An arginine stood out on one helix of the ferric uptake regulation protein from Tepidiphilus, the target of this design. Lying near a valine and a tyrosine, it offered a binder both a positive charge to pair with and a long hydrocarbon stem to lean on.

Target sequence: MNDPDFSRCIRDAGGRVTAARLAVLRCLAAAEEPLTPDEVLEHLTQTPGHVPDRVTIYRAIDWLSAHGLVRRLATVGRAARYEPVEDREAHAHFQCRRCGQTRCLPAPSPPLPTLPPGYVAERVELVIHGLCAACRAGENA

Starting minibinder, 71 residues: GDAALRAMIRRLRRIDRDLDAARDGREAKRIYDDAFDAFMAFVPENPGLTEAEEDRLIPMMNRAWRKYLAF

Backbone model:
């Protein structure tokens, strides 16, 4: 994925290139983990330059998600997290059964199984269910 | 429609006045959170809302945000 052409990605999706859309997409692409909208706002307020207002960030994230440039990751009872959509990579997510945390893990794309004739794969996801380190420490006997 | 948009504008104007009258940051936060929740619900409830119509509301929401931050 080329970082320099976020403007082209936004235009190809049919949208106006705005400073907020660019800033959000750059922020999510540089992040090591999926972020909530308020975490995006927090990162951007710490960056030199013009700071977007809160609603502007939320609306930019909504637009990017609706147009397939970022992926929404929801958890029960928690704010949604977002990450960039990368066409060539499958992402692994770890879900802790105890605390409910979801974590994006770097992972290579697994080989796809052979699909029946006429089937087209559009998306593959890997989800790992288990215990995070903190919750595992609490279960020690 | 236009009636829903006008009602939201009136609501945001009232919220703007309430923020000016807020006594402390906790009161300002409650006023701002109410405005934010109303705006975020309004957009999907009104799918015919044009980008230009939404753009009329966003500066009002941004003003409310900055007033809250001033506490």
């Amino acid at each position: 994925m080329n970082d320099p052409d976020f403007s082209r990605c936004i235009r190809d999706a049919g949208g106006r290139v705005t400073a907020a859309r660019l800033a959000v997409l750059r922020c999510l692409a540089a992040a090591e983990e999926p972020l909530t909208p308020d975490e995006v706002l927090e990162h951007l307020t710490q960056t030199p330059g013009h700071v977007p207002d809160r609603v502007t960030i939320y609306r930019a994230i909504d637009w990017l998600s609706a147009h397939g440039l970022v992926r929404r990751l929801a958890t029960v009872g928690r704010a949604a997290r977002y990450e960039p959509v990368e066409d060539r990579e499958a992402h692994a997510h770890f879900q802790c059964r105890r605390c409910g945390q979801t974590r994006c893990l770097p992972a290579p794309s697994p080989p796809l199984p052979t699909l029946p004739p006429g089937y087209v794969a559009e998306r593959v996801e890997l989800v790992i269910h288990g215990l995070c380190a903190a919750c595992r420490a609490g279960e020690n006997a | 429609g236009d009636a829903a948009l006008r009602a939201m504008i009136r609501r945001l104007r009232r919220i703007d006045r309430d923020l000016d009258a807020a006594r402390d940051g906790r009161e300002a936060k409650r006023i701002y959170d109410d405005a934010f929740d109303a705006f975020m619900a309004f957009v999907p409830e009104n799918p015919g809302l044009t980008e230009a119509e939404e753009d009329r509301l966003i500066p009002m929401m941004n003003r409310a945000w900055r007033k809250y931050l001033a506490f």

Every structure and binding outcome described here was predicted by computer, and none was measured.

That arginine, Arg59, initially touched the binder's Phe39 and formed a salt bridge with its Glu54. From binder helix 2, Tyr32, Phe36, Phe39 and Met40 together covered target Arg54, Val55 and Tyr58. From helix 3, Met61 met target Val55, while Asn62, Trp65 and Arg66 gathered around target Asp53. Each mutant was made from and compared with the best design so far, called the reference.

## Mutant 1: positions 54 and 62

Changing binder glutamate 54 to phenylalanine and asparagine 62 to aspartate sharply decreased predicted affinity. No reliable complex emerged, and both mutations were dropped. The first removed the salt bridge to target Arg59. The second put an acid where Asn62 had hydrogen-bonded to target Asp53, possibly causing repulsion.

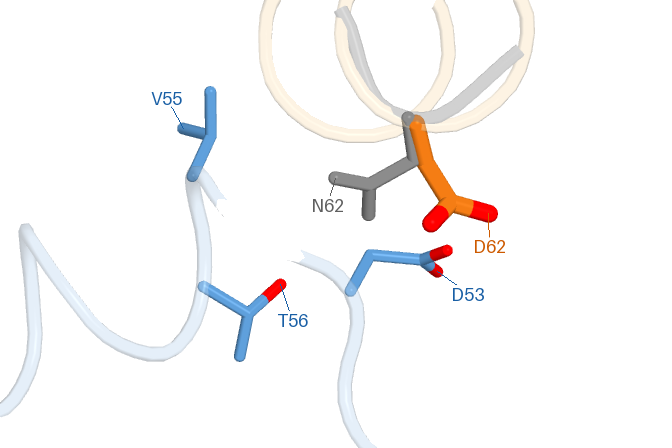
Asparagine 62 to aspartate, overlaid on the earlier pose, with the old side chain gray, the new one orange, and target Asp53, Val55 and Thr56 blue. In every panel, a dashed line is a polar contact in that particular model; the text goes by what most predictions agree on, which may be fewer bonds.

## Mutant 2: position 44

Mutating proline 44 to glutamate gave a design that ranked better and became the reference. Neither side chain touched the target consistently from this spot in helix 2. Elsewhere, binder Ile58 settled against target Arg59, and binder Met40 eased away from target Tyr58. The contacts offered no clear explanation, although glutamate generally suits a helix better than proline.

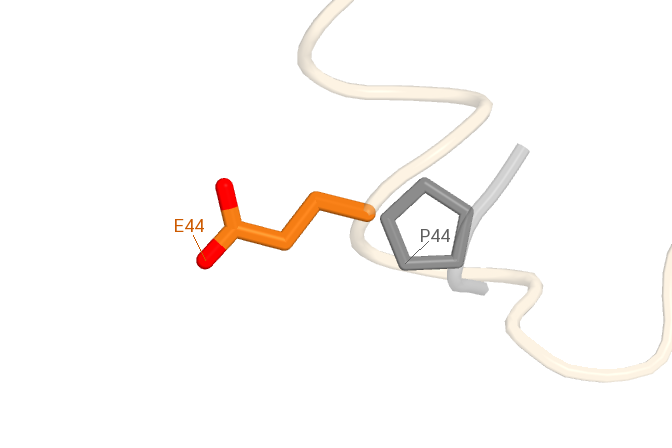
Proline 44 to glutamate, with no target residue near enough to show.

## Mutant 3: position 36

With phenylalanine 36 changed to leucine, the binder was predicted to bind far more weakly, so the reference stood. The ring had rested against target Arg54, Val55 and Tyr58, and without it the binder could not be placed with confidence. Leucine is also hydrophobic, which suggested that the ring's size and flat shape mattered.

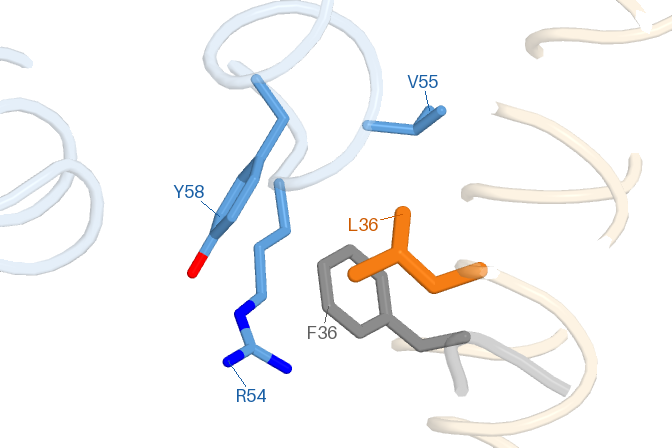
Phenylalanine 36 to leucine, beside target Arg54, Val55 and Tyr58.

## Mutant 4: positions 32 and 54

Tyrosine 32 to glutamine, paired with glutamate 54 to lysine, ranked far worse and was discarded. The binding geometry became uncertain. Glutamine removed the ring that had lain against target Arg54, while lysine reversed a charge facing target Arg59. Either could have been responsible.

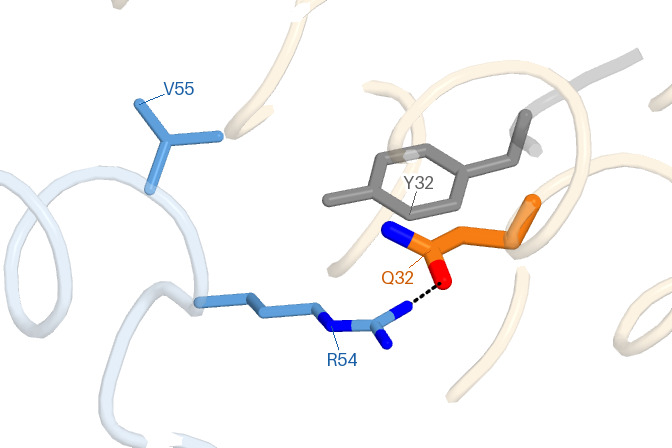
Tyrosine 32 to glutamine, near target Arg54 and Val55.

## Mutant 5: position 66

Changing arginine 66 to tyrosine decreased predicted affinity, and arginine was retained. This helix 3 position traded a salt bridge with target Asp53 for a hydrogen bond to the backbone of target Val51, apparently a poor exchange. Binder Met40 also regained target Tyr58, while binder Ile58 lost target Arg59.

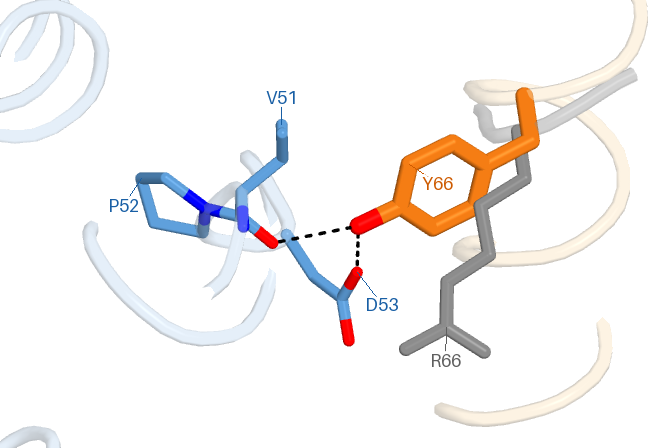
Arginine 66 to tyrosine, with target Val51, Pro52 and Asp53.

## Mutant 6: positions 32 and 62

The mutant combining tyrosine 32 to glutamate with asparagine 62 to leucine ranked far worse. It yielded no trustworthy complex and was set aside. In the reference, Asn62 hydrogen-bonded to target Asp53 and Thr56, which a leucine side chain cannot do. Glutamate might have attracted target Arg54, but it lacked the broad face that Tyr32 had laid against that residue.

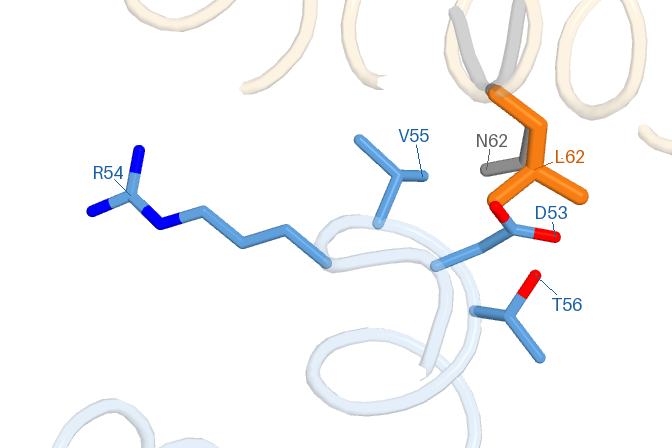
Asparagine 62 to leucine, overlaid on the earlier pose beside target Asp53, Arg54, Val55 and Thr56.

## Mutant 7: position 51

After mutation of glutamate 51 to glutamine, the design was predicted to bind more weakly and was not kept. Glu51, in helix 3, had formed a salt bridge with target Arg16 at the start and with Arg21 in the reference. Glutamine, similar in size but neutral, found no lasting partner, so the charge probably helped. Binder Leu69 also gained contact with target Val51, and binder Ile58 left target Arg59.

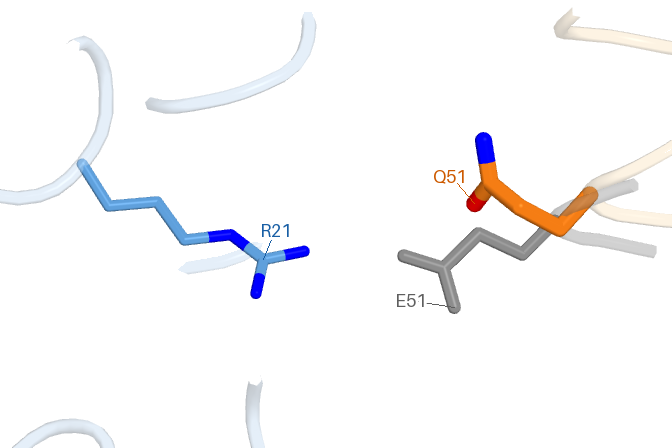
Glutamate 51 to glutamine, near target Arg21.

## Mutant 8: positions 40 and 58

Methionine 40 to arginine and isoleucine 58 to glutamate together increased predicted affinity, and both were carried forward. Met40 had only grazed target Tyr58, whereas Arg40 lay against it and formed a salt bridge with target Asp62. In helix 3, Ile58 had touched target Val55 and Arg59. Glu58 instead nestled against target Thr56, hydrogen-bonded to it and paired with the charge of Arg59.

Target Arg59 also lost contact with binder Phe39 but gained a salt bridge from Asp55 and a backbone hydrogen bond from Glu51. Better charge matching plausibly explained the gain, though neither mutation was tested alone.

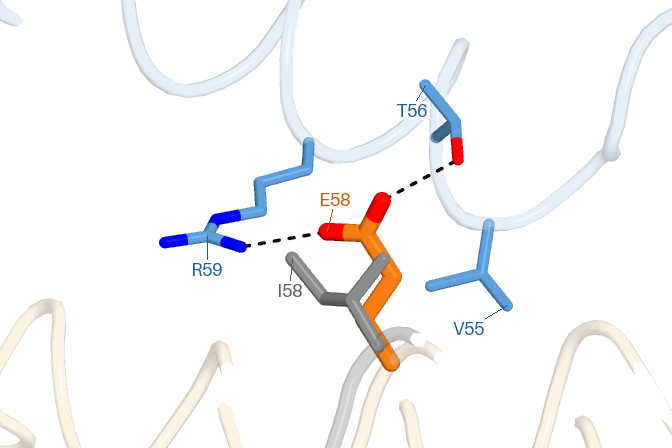
Isoleucine 58 to glutamate, with target Val55, Thr56 and Arg59.

## Mutant 9: positions 55 and 58

Changing aspartate 55 to threonine and glutamate 58 to tyrosine made the design rank far worse, leaving the reference unchanged. No dependable binding arrangement was found. Both acids had paired with target Arg59, and Glu58 had also hydrogen-bonded to target Thr56. Neutral replacements presumably left the arginine's charge less well satisfied.

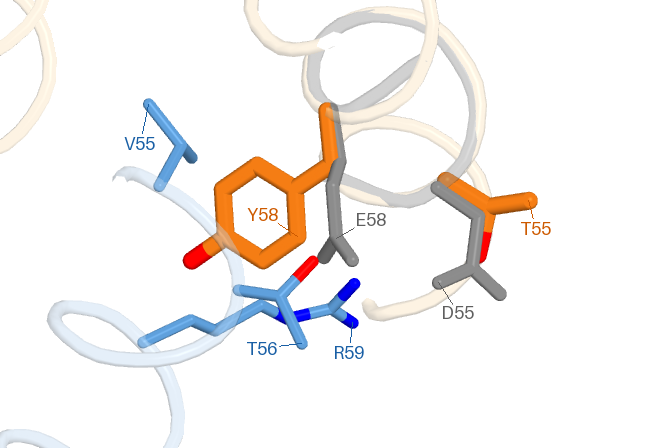
Glutamate 58 to tyrosine and aspartate 55 to threonine, overlaid on the earlier pose near target Val55, Thr56 and Arg59.

## Mutant 10: positions 51 and 61

Glutamate 51 to arginine with methionine 61 to tryptophan caused a large decrease in predicted affinity. The binder's placement became doubtful, and neither was kept. Glu51 had made a backbone hydrogen bond to target Arg59, and arginine brought positive charge to an already positive region. Tryptophan may also have been too bulky where Met61 had fitted against target Val55.

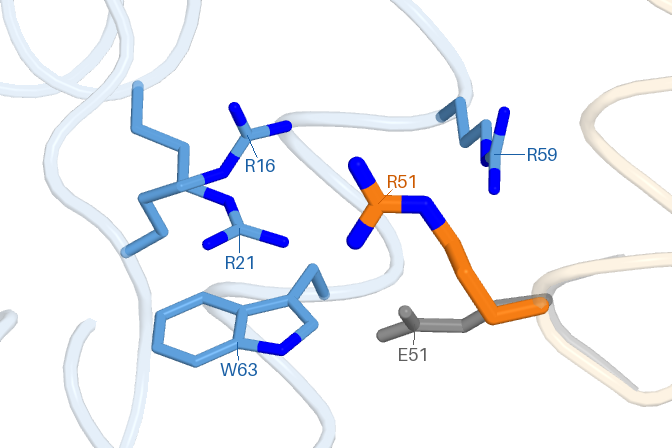
Glutamate 51 to arginine, overlaid on the earlier pose with target Arg16, Arg21, Arg59 and Trp63.

## Mutant 11: positions 36 and 40

A mutant carrying phenylalanine 36 to leucine and arginine 40 to phenylalanine was predicted to bind much more weakly. It gave no convincing complex and was dropped. Phe40 could not reproduce the salt bridge to target Asp62, and its ring evidently did not make up for the one removed from beside target Arg54, Val55 and Tyr58.

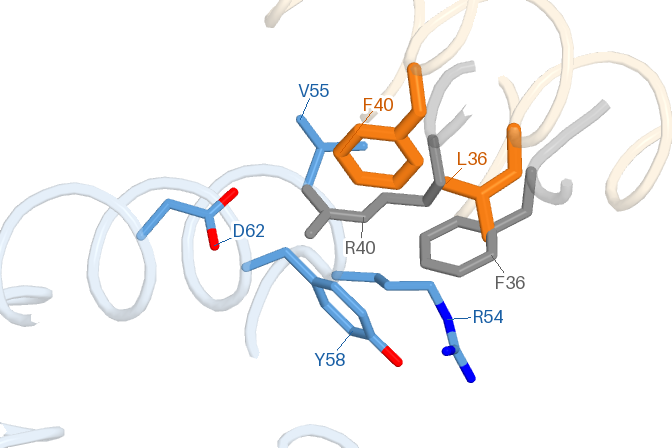
Phenylalanine 36 to leucine and arginine 40 to phenylalanine, with target Arg54, Val55, Tyr58 and Asp62.

## Mutant 12: positions 36 and 55

Phenylalanine 36 to isoleucine, together with aspartate 55 to tyrosine, ranked far worse and was not adopted. The modelled complex was too uncertain to interpret. Branched isoleucine probably fitted target Arg54, Val55 and Tyr58 less well than the ring had, and tyrosine gave up a salt bridge to target Arg59.

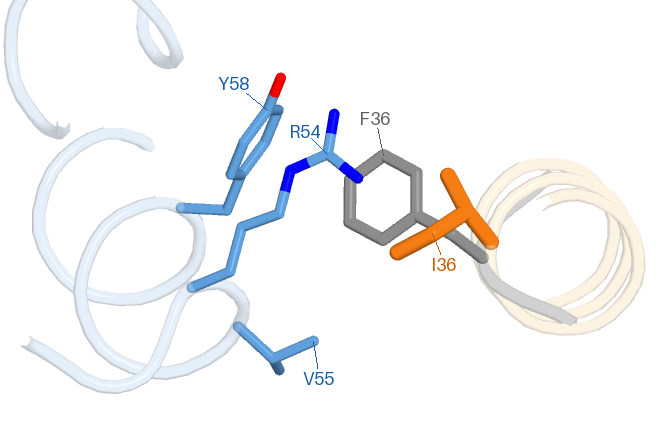
Phenylalanine 36 to isoleucine, overlaid on the earlier pose beside target Arg54, Val55 and Tyr58.

## Mutant 13: positions 1 and 39

With glycine 1 changed to serine and phenylalanine 39 to tyrosine, the binder was predicted to bind more tightly and became the reference. Position 1, in a loop, made no lasting target contact in either form, and Tyr39 leaned on target Val55 as Phe39 had. The contacts did not explain the improvement.

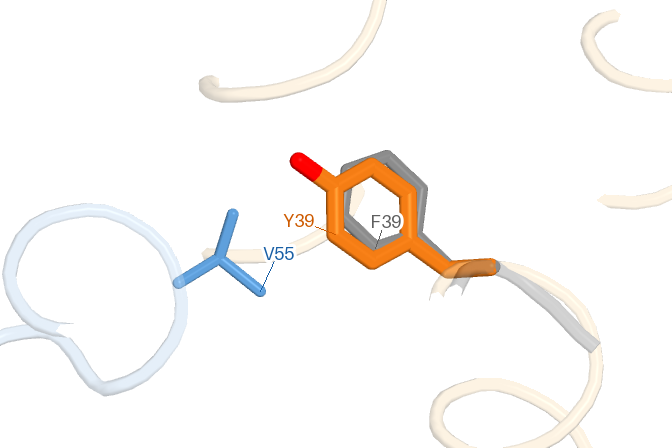
Phenylalanine 39 to tyrosine, beside target Val55.

## Mutant 14: position 36

Phenylalanine 36 to leucine, now made in the updated reference, greatly decreased predicted affinity and was discarded. Leu36 only brushed target Arg54 and Val55 and no longer reached Tyr58. Binder Arg40 also lost target Tyr58 and Asp62, and binder Glu58 lost its contact with target Val55. The ring therefore seemed to help seat its neighbours.

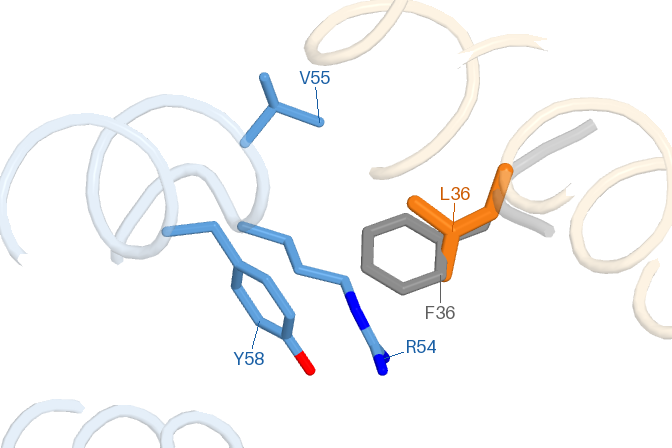
Phenylalanine 36 to leucine, with target Arg54, Val55 and Tyr58.

## Mutant 15: positions 36 and 69

Combining phenylalanine 36 to leucine with leucine 69 to methionine gave a mutant that ranked far worse, and the reference held. In helix 3, Met69 preserved leucine's contact with target Val51, but Leu36 kept only a faint touch on target Arg54. Binder Arg40 left target Tyr58 and Asp62 and sat near the like charge of Arg54. Given its effect alone, Leu36 was the likely cause.

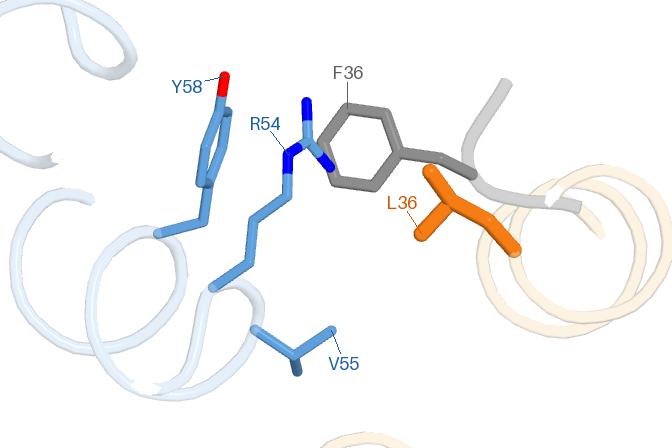
Phenylalanine 36 to leucine, near target Arg54, Val55 and Tyr58.

## Mutant 16: positions 40 and 58

When arginine 40 was changed to methionine and glutamate 58 to asparagine, predicted affinity decreased steeply, so neither was retained. Met40 still lay against target Tyr58 but could not pair with Asp62. Asn58 scarcely reached target Val55 and lost the bonds to Thr56 and Arg59.

Binder Glu51 and Asp55 switched from target Arg59 to Arg16, and binder Val43 came to rest against Arg59 as Glu54 ceased to. These new contacts apparently did not compensate for the old network.

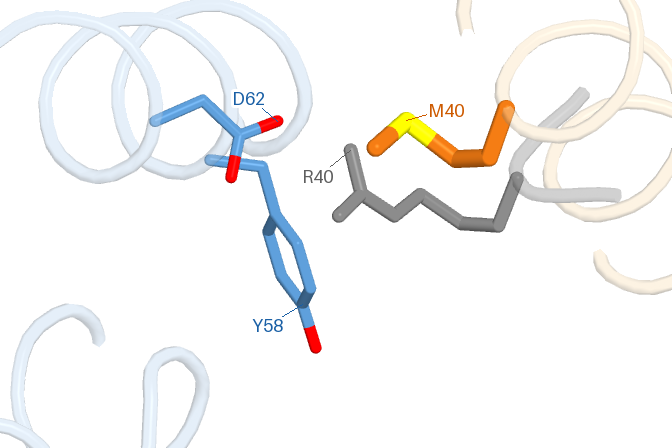
Arginine 40 to methionine, with target Tyr58 and Asp62.

## Mutant 17: positions 36 and 43

The mutant with phenylalanine 36 to alanine and valine 43 to phenylalanine was predicted to bind far more weakly. It could not be positioned reliably and was dropped. Alanine probably left a gap over target Arg54, Val55 and Tyr58. Further along helix 2, where Val43 had just skimmed target Asp62, a new ring brought no rescue.

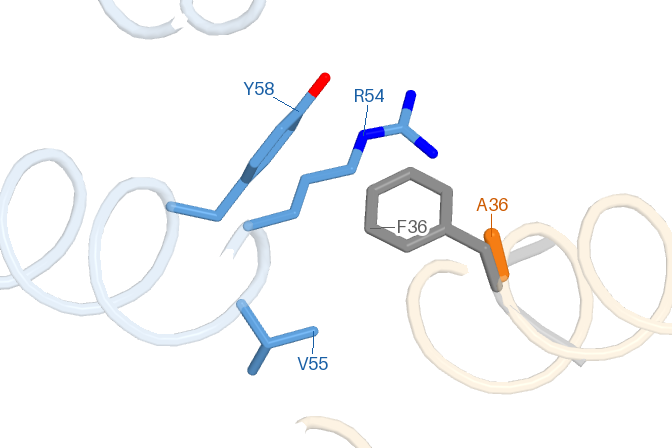
Phenylalanine 36 to alanine, overlaid on the earlier pose with target Arg54, Val55 and Tyr58.

## What the predictions favoured

Mutant 13 was the best design overall, ranking far better than the start with a confidently predicted interface. It carried glycine 1 to serine, phenylalanine 39 to tyrosine, methionine 40 to arginine, proline 44 to glutamate and isoleucine 58 to glutamate.

Final sequence: SDAALRAMIRRLRRIDRDLDAARDGREAKRIYDDAFDAYRAFVEENPGLTEAEEDRLEPMMNRAWRKYLAF

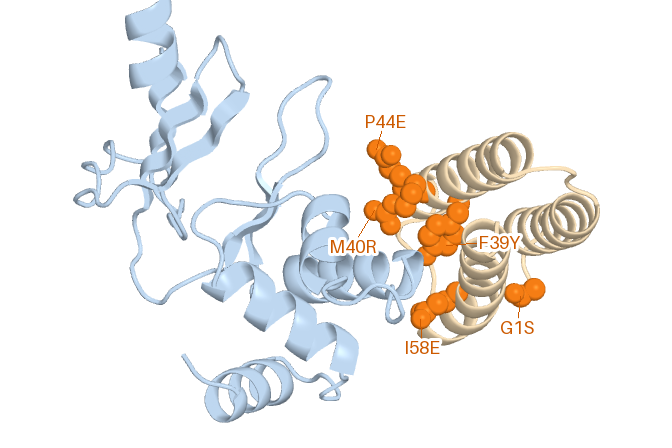
The final complex, with the target pale blue, the binder pale orange and side chains that differ from the start as orange spheres.

The predictions favoured a hydrophobic centre with phenylalanine at binder position 36, spanning target Arg54, Val55 and Tyr58. Around it, binder Tyr32 covered target Arg54, binder Tyr39 and Met61 met Val55, and binder Leu69 touched Val51. Binder Trp65, never varied, lay across target Leu41, Val51, Asp53 and Arg54 and hydrogen-bonded to the backbone of Pro52.

Around this centre they favoured complementary polar groups. Acids at binder positions 51, 54, 55 and 58 faced target Arg59 and its positive surroundings, arginines at 40 and 66 paired with target Asp62 and Asp53, and binder Glu58 and Asn62 hydrogen-bonded to target Thr56.

Single mutations argued against replacing the ring at binder position 36 with leucine or removing the charge at 51 or 66. Paired mutations, whose effects could not be separated, also warned against neutralising or reversing the acids facing target Arg59, giving up binder Tyr32, Arg40 or Asn62, and enlarging Met61.